Mutating a minibinder against a superfamily II DNA helicase

The target is a superfamily II DNA helicase from Eubacteriales.

Target sequence: MSRKPRVRYNLSDLTGQKNPSKEDINNILRAADEIIASAGRTMLAKILKGSKDKKVLENGLYQCPSYGYYNMLTIEEITKIIDWMIVNGYLEIYYNGRLPMIVFSERGWETYKPYYVDELYSLVLKVNEIGAENLIERLKQTNRQVVKMLLLKIGESKNIGFIRFLMEWELVEVKKVRIIINHTISKLKSVYI

Starting binder sequence: MLSKEEREKIFKERLEELYKEYPDLSPEAKRKFYRGGEQVVESGEMSPEDYIEFLKYQAKYYE

Predicted complex (target, then binder):
């Protein structure tokens, strides 16, 4: 007897549906990241709509940068765009029933990672404005693949101005991440020996 | 059918086992998995065991 970790879910009729832009896809994936493996299409549509639904507010989902990205559309219109994302392999639905849940596909995850890295990199550029301790606490919470890509991007920047921030971050991270941060610092210093 | 309390106990026990199998899961991922499990427990539409098995297929993206 085989396990069935995923089942097909019935999707909207996409006749006449316009393809979302690259910016649209990234914003949908950014909103989806807030609820991965924990909610379905309806909750994703509510985030993108900017809904004040009780669960959106209670879970702090209004803090997502993509909250309200589609505030000009109806929930029905947003749901069709989400279904386009599923048909085109950016998102998947697990469990066909009253509790279907959104998850990343491999295509969705690989598309999304660099977008989220760019968001975090822009925060690192503003670290003096937002405070190093606050940013470090967020980075300690962040997916390790994303953190690794961020550190690679920082190291490739050749910007020694990041070294002070990296040293502060290294002091408070776990060993696996400290090793990567240390390597990044060394890479930046080697440019200016 | 198991009570909500029994489902919650099973979920929490199996989730801790999952975290031992995937020790590099970020705190952000753990909060998402816990939130999803609360909805599974509350609704009763899926067994906690089935939800945990599903999470294993997602956990590989969050190491």
């Amino acid at each position: 007897m085989s396990r069935k970790p995923r089942v097909r879910y019935n999707l909207s009729d996409l006749t006449g549906q316009k393809n979302p832009s690259k910016e649209d896809i990234n914003n949908i994936l950014r909103a989806a990241d807030e609820i991965i493996a924990s909610a379905g299409r309806t909750m994703l549509a509510k985030i993108l709509k900017g809904s004040k639904d009780k669960k959106v507010l209670e879970n702090g989902l209004y803090q997502c940068p993509s909250y309200g990205y589609y505030n000009m559309l109806t929930i029905e219109e947003i749901t069709k765009i989400i279904d386009w994302m599923i048909v085109n392999g950016y998102l998947e639905i697990y469990y066909n029933g009253r509790l279907p849940m959104i998850v990343f596909s491999e295509r969705g995850w690989e598309t999304y990672k660099p977008y989220y890295v760019d968001e975090l990199y822009s925060l690192v550029l503003k670290v003096n404005e937002i405070g190093a301790e606050n940013l470090i606490e967020r980075l300690k919470q962040t997916n390790r693949q994303v953190v690794k890509m961020l550190l690679l991007k920082i190291g490739e920047s050749k910007n020694i101005g990041f070294i002070r921030f990296l040293m502060e971050w290294e002091l408070v991270e776990v060993k696996k991440v400290r090793i990567i941060i240390n390597h990044t610092i060394s890479k930046l210093k080697s440019v200016y020996i | 059918m198991l009570s909500k309390e029994e489902r919650e106990k099973i979920f929490k026990e199996r989730l801790e086992e999952l975290y031992k199998e995937y020790p590099d899961l970020s705190p952000e991922a753990k909060r998402k998995f816990y939130r999803g499990g609360e909805q599974v427990v509350e609704s009763g539409e899926m067994s906690p065991e089935d939800y945990i098995e599903f999470l294993k297929y997602q956990a590989k993206y969050y190491e």

All structures and binding outcomes here are computed predictions, untested by experiment.

1. Q: Is R35N likely to strengthen binding over the parent, the best design so far and here the starting binder?

A: No, it probably weakens it. Arg35, in the binder's second helix, rests against target Asn59. With asparagine there, the binder cannot be placed on the target with confidence. The shorter, uncharged side chain may lack the reach this site needs, though no reliable structure confirms that. The parent keeps Arg35.

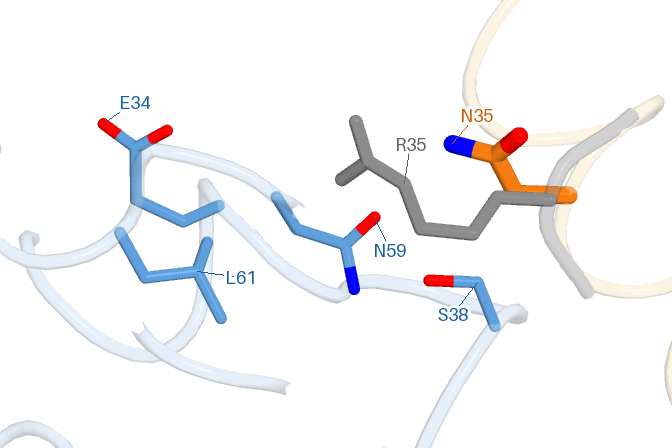
R35N with target Glu34, Ser38, Asn59 and Leu61, showing the old side chain in gray, the new one in orange and target residues in blue. The close-ups each come from a single predicted structure, whose polar contacts are dashed; the description keeps to bonds found in a majority of the models.

2. Q: Should I worry that Q58K might wreck binding?

A: Yes, binding is predicted to worsen sharply. Gln58, in the binder's third helix, packs against target Val103 and hydrogen-bonds to the backbone of target Phe104. The lysine variant yields no trustworthy bound arrangement. A neutral amide plausibly suits this partly nonpolar spot better than a longer, charged side chain. The mutation is dropped.

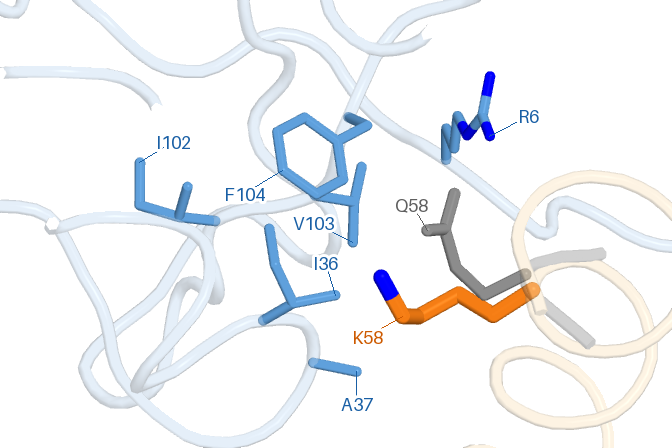
Q58K laid onto the parent's pose, with target residues including Ile36, Ala37, Val103 and Phe104.

3. Q: Is Y61M predicted to be affinity-enhancing, affinity-reducing or neutral?

A: Affinity-enhancing, by a large predicted margin. In the binder's third helix, Tyr61 lies against target Trp109, and its backbone hydrogen-bonds to target Asn143 and Gln145. Met61 keeps the Trp109 and Gln145 contacts and adds packing on target Phe104 and Ser105. The backbone of binder Tyr62 now bonds to target Asn143 and Gln145, and that of binder Glu63 to Gln145. Flexible methionine may fit this surface better than a rigid ring, letting the binder's end settle. Y61M joins the parent.

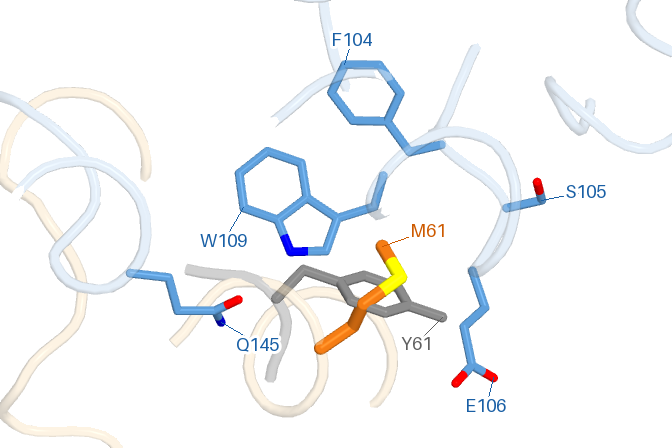
Y61M with target Phe104, Ser105, Glu106, Trp109 and Gln145.

4. Q: Suppose E45H were present. Would this become a poorer binder?

A: Yes, it is predicted to be a much poorer one. Glu45, in a binder loop, packs against target Arg98. Histidine does too, although binder Met61 loses touch with target Ser105. Removing a negative charge beside arginine may be the cost, but that is uncertain: the starting design's salt bridge between Glu45 and Arg98 is already absent in this parent. Glu45 stays.

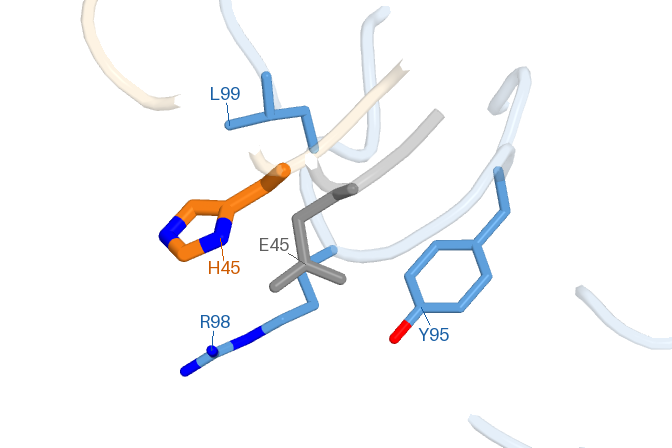
E45H with target Tyr95, Arg98 and Leu99.

5. Q: True or false: with S43T, the binder is expected to bind less well than the parent?

A: False; it is predicted to bind better. Serine and threonine alike, in the binder's second helix, only graze target Leu99. The gains appear in the third helix, where binder Tyr57 now packs against and hydrogen-bonds to target Glu92, and binder Gln58 reaches target Ile36. The added methyl group may subtly adjust how the binder sits, but the local contacts do not explain the improvement. The parent now carries Y61M+S43T.

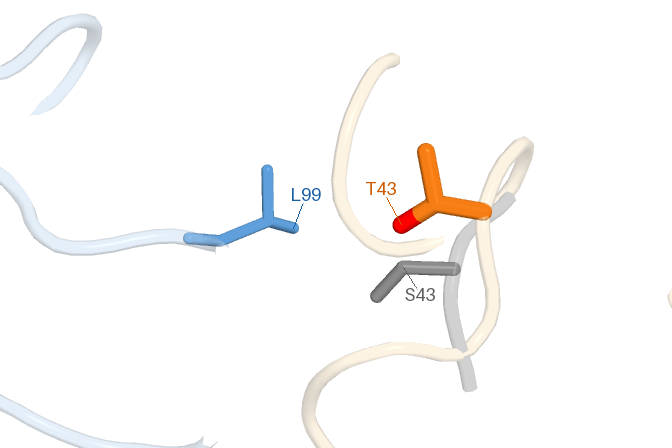
S43T with target Leu99.

6. Q: Should D50E be considered a gain-of-binding mutation?

A: No, its predicted effect is neutral. Asp50, in the binder's third helix, scarcely reaches target Tyr94 and Asn96. Glutamate keeps the charge, adds length and forms a hydrogen bond to Asn96. That bond may do little more than replace one to water. The parent is unchanged this round.

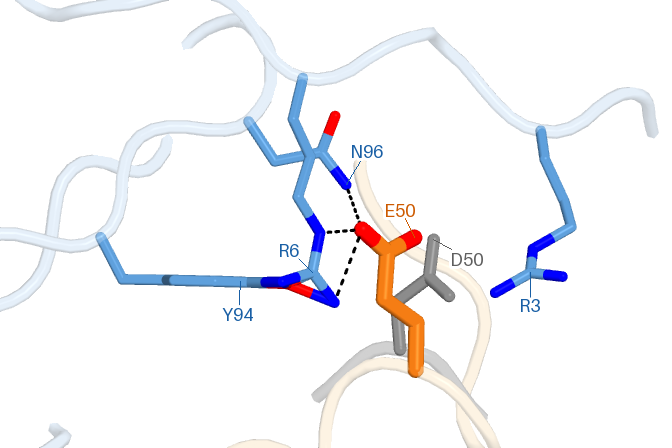
D50E with target Arg3, Arg6, Tyr94 and Asn96.

7. Q: Is Y62V likely to strengthen binding?

A: No, it is probably neutral. Tyr62, at the end of the binder's third helix, packs against target Phe104 and Trp109, while its backbone bonds to target Asn143 and Gln145. Valine retains the Trp109 and Asn143 contacts but not the others, and binder Asp24 stops packing against target Arg144. A smaller nonpolar side chain appears sufficient here, but with nothing gained, Tyr62 stays.

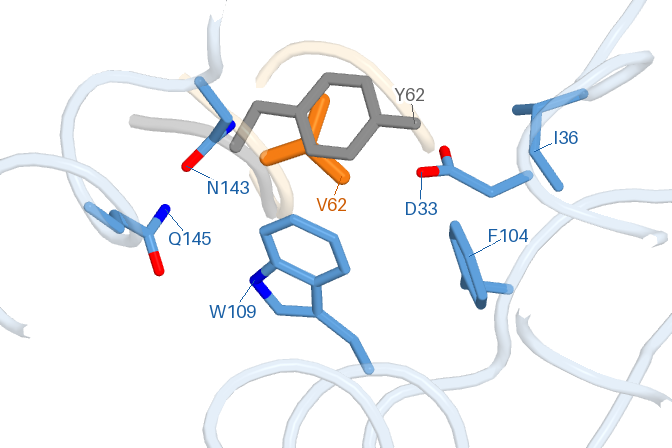
Y62V with target residues including Phe104, Trp109, Asn143 and Gln145.

8. Q: Is there reason to fear that Q58E might spoil binding?

A: Yes, predicted binding is far weaker. In this parent, binder Gln58 nestles against target Ile36, Val103 and Phe104 and hydrogen-bonds to the Phe104 backbone. Glutamate keeps only the Val103 contact. Binder Tyr57 also lets go of target Glu92, and binder Asp24 loses its packing on target Arg144. Glutamate has nearly glutamine's shape, but is charged and cannot donate a hydrogen bond. Together with the lysine round, this suggests that the site needs an uncharged donor. Gln58 is retained.

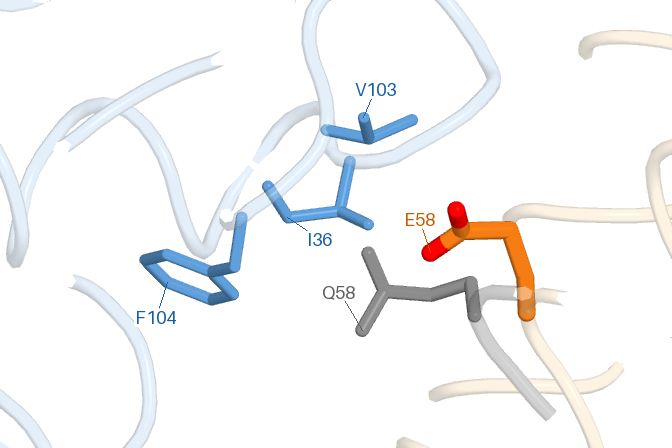
Q58E with target Ile36, Val103 and Phe104.

9. Q: How should Q39K be classified: affinity-enhancing, affinity-reducing or neutral?

A: Neutral, as modelled. Gln39, in the binder's second helix, hydrogen-bonds to the backbone of target Ser38, and lysine preserves that bond. Both side chains are long and end in a donor, which may explain why they are interchangeable here. Binder Tyr57 loses its packing against target Glu92 at no evident cost. The parent keeps Gln39.

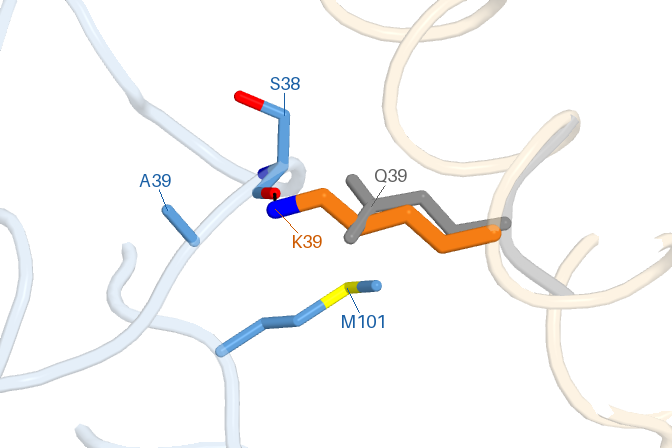
Q39K with target Ser38, Ala39 and Met101.

10. Q: Suppose the binder carried F33W. Would it bind the target more poorly?

A: Yes, much more poorly, according to the prediction. Phe33, in the binder's second helix, sits against Ala37 in a target loop. Tryptophan, although larger, merely brushes target Ile36 and Ala37. Binder Tyr57 loses its hold on target Glu92, and binder Gln58 its contact with Ile36, undoing the gains that came with S43T. The bulkier ring probably fits badly and shifts the binder. Phe33 stays.

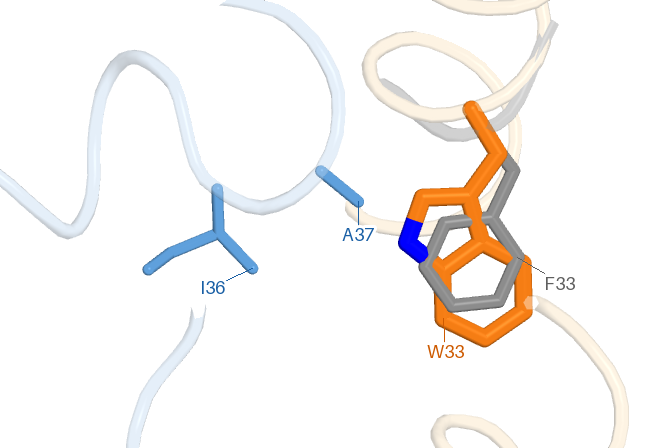
F33W with target Ile36 and Ala37.

11. Q: True or false: with Q39L, predicted binding falls short of the parent's?

A: True, it is expected to bind far less well. Leucine's side chain cannot make the hydrogen bond from binder position 39 to the target Ser38 backbone, and has only a glancing contact with target Asn96. Binder Phe33 and Arg35 lose their packing on target Ala37 and Ser38, respectively, and binder Tyr51 loses its bond to the Ala37 backbone. Since lysine is tolerated, a donor here seems to help hold the binder against this target loop. The mutation is not kept.

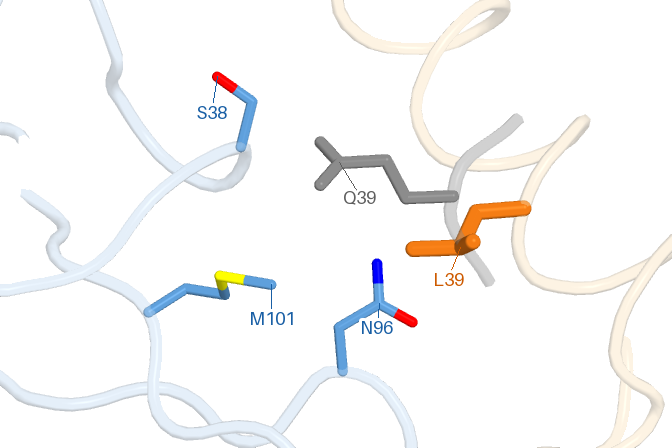
Q39L with target Ser38, Asn96 and Met101.

12. Q: Does M1Y count as a gain-of-binding mutation?

A: No, computed binding is about the same. Neither methionine nor tyrosine at the binder's N-terminus makes a lasting contact with the target, so the aromatic ring presumably has nothing to contribute. The parent keeps Met1.

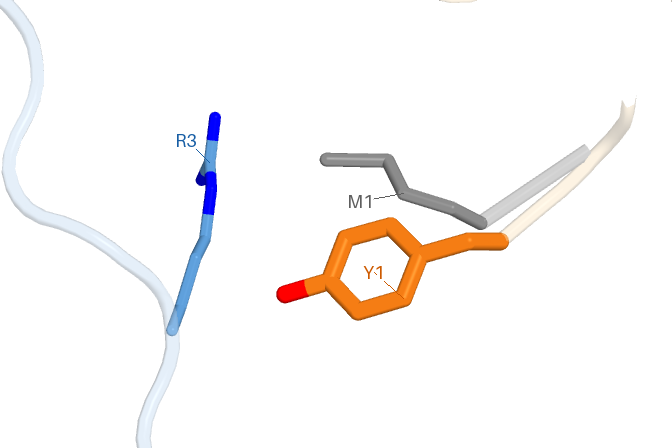
M1Y with target Arg3.

13. Q: Is T43L likely to make binding stronger?

A: No, it probably makes it much weaker. Where binder Thr43 only skims target Leu99, leucine packs against target Arg98 and Leu99, and binder Glu45 gains a hydrogen bond to the Arg98 backbone. However, binder Phe33 and Phe54 both leave target Ala37, and binder Tyr57 loses its hydrogen bond to target Glu92. Leucine, larger than serine or threonine, may win local contacts by tilting the binder away from more valuable ones. Thr43 stays.

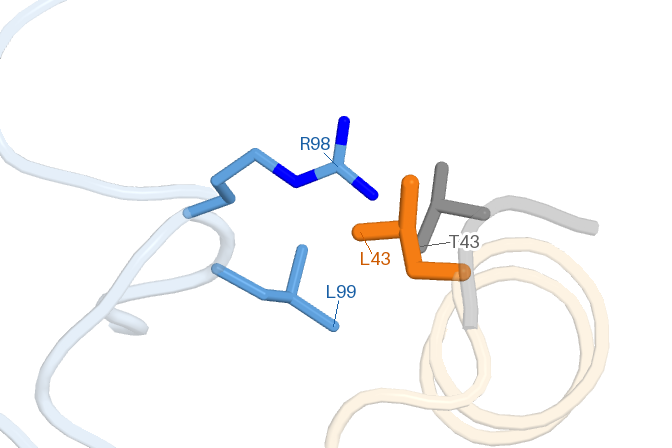
T43L with target Arg98 and Leu99.

14. Q: Should I be concerned that M46E might damage binding?

A: Yes, a large loss is predicted. Met46, in a binder loop, lies against target Tyr94 and Asn96. Glutamate instead hydrogen-bonds to Tyr94 and the backbone of target Gly97. Meanwhile, binder Phe33 and Arg35 stop packing on target Ala37 and Ser38, and binder Tyr51 no longer bonds to the Ala37 backbone. The new polar contacts apparently cannot repay the lost packing and the cost of drawing a charge out of water. Met46 is retained.

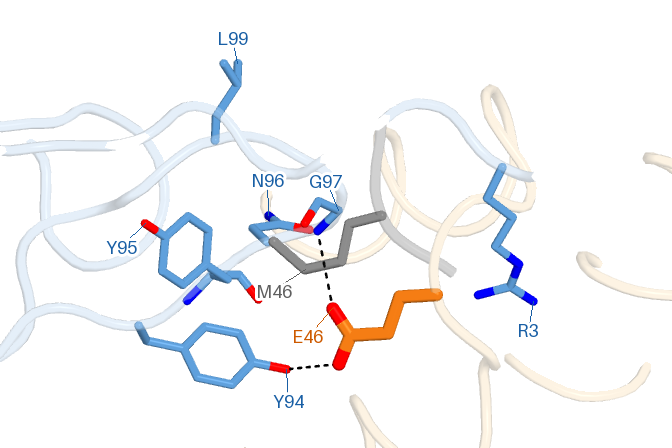
M46E with target residues including Tyr94, Asn96 and Gly97.

15. Q: Is K32Y expected to enhance affinity, reduce it or leave it alone?

A: It is expected to reduce it greatly. Lys32, in the binder's second helix, forms a salt bridge with target Asp33 and hydrogen-bonds to its backbone. With tyrosine, no dependable model of the complex emerges. Loss of the charge pairing is a likely cause, though the ring's bulk could also matter. The parent keeps Lys32.

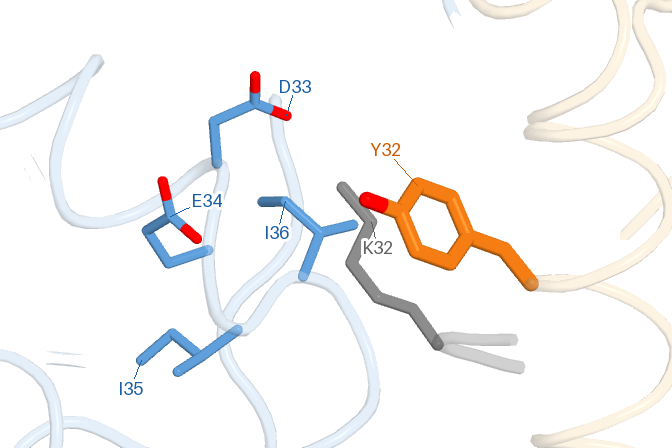
K32Y with target Asp33, Glu34, Ile35 and Ile36.

The best design overall carries Y61M+S43T. Its interface is modelled with confidence, and it is predicted to bind far better than the starting binder.

Final binder sequence: MLSKEEREKIFKERLEELYKEYPDLSPEAKRKFYRGGEQVVETGEMSPEDYIEFLKYQAKMYE

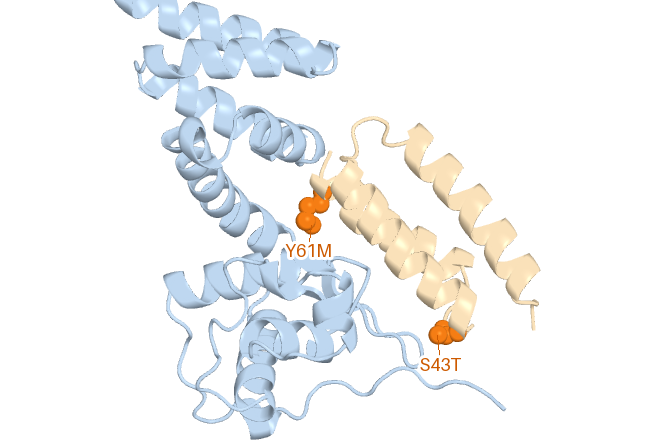
The whole final complex, with the target in pale blue, the binder in pale orange and the side chains changed by Y61M+S43T as orange spheres.

Against this target, the predictions favor nonpolar side chains that fit closely: methionine at binder position 61 against target Phe104 and Trp109, phenylalanine at 33 against target Ala37, and methionine at 46 against target Tyr94. At binder position 43, they prefer threonine to both serine and leucine.

They also favor specific polar partners on the binder: neutral glutamine at 58 for the target Phe104 backbone, a long donor such as glutamine or lysine at 39 for the target Ser38 backbone, lysine at 32 for target Asp33, glutamate at 45 beside target Arg98, and arginine at 35. Binder Tyr51, Phe54 and Tyr57 also line the modelled interface, although no round tests them directly. Binder positions 1, 50 and 62 tolerate the mutations tried.

The predictions argue against a charge at binder position 58, an acid at 46, extra bulk at 33 or 43, and removing the donor at 39 or the charges at 32, 35 and 45. New local contacts are a poor trade when they come with a looser modelled grip on the target loop from Ile36 to Ser38.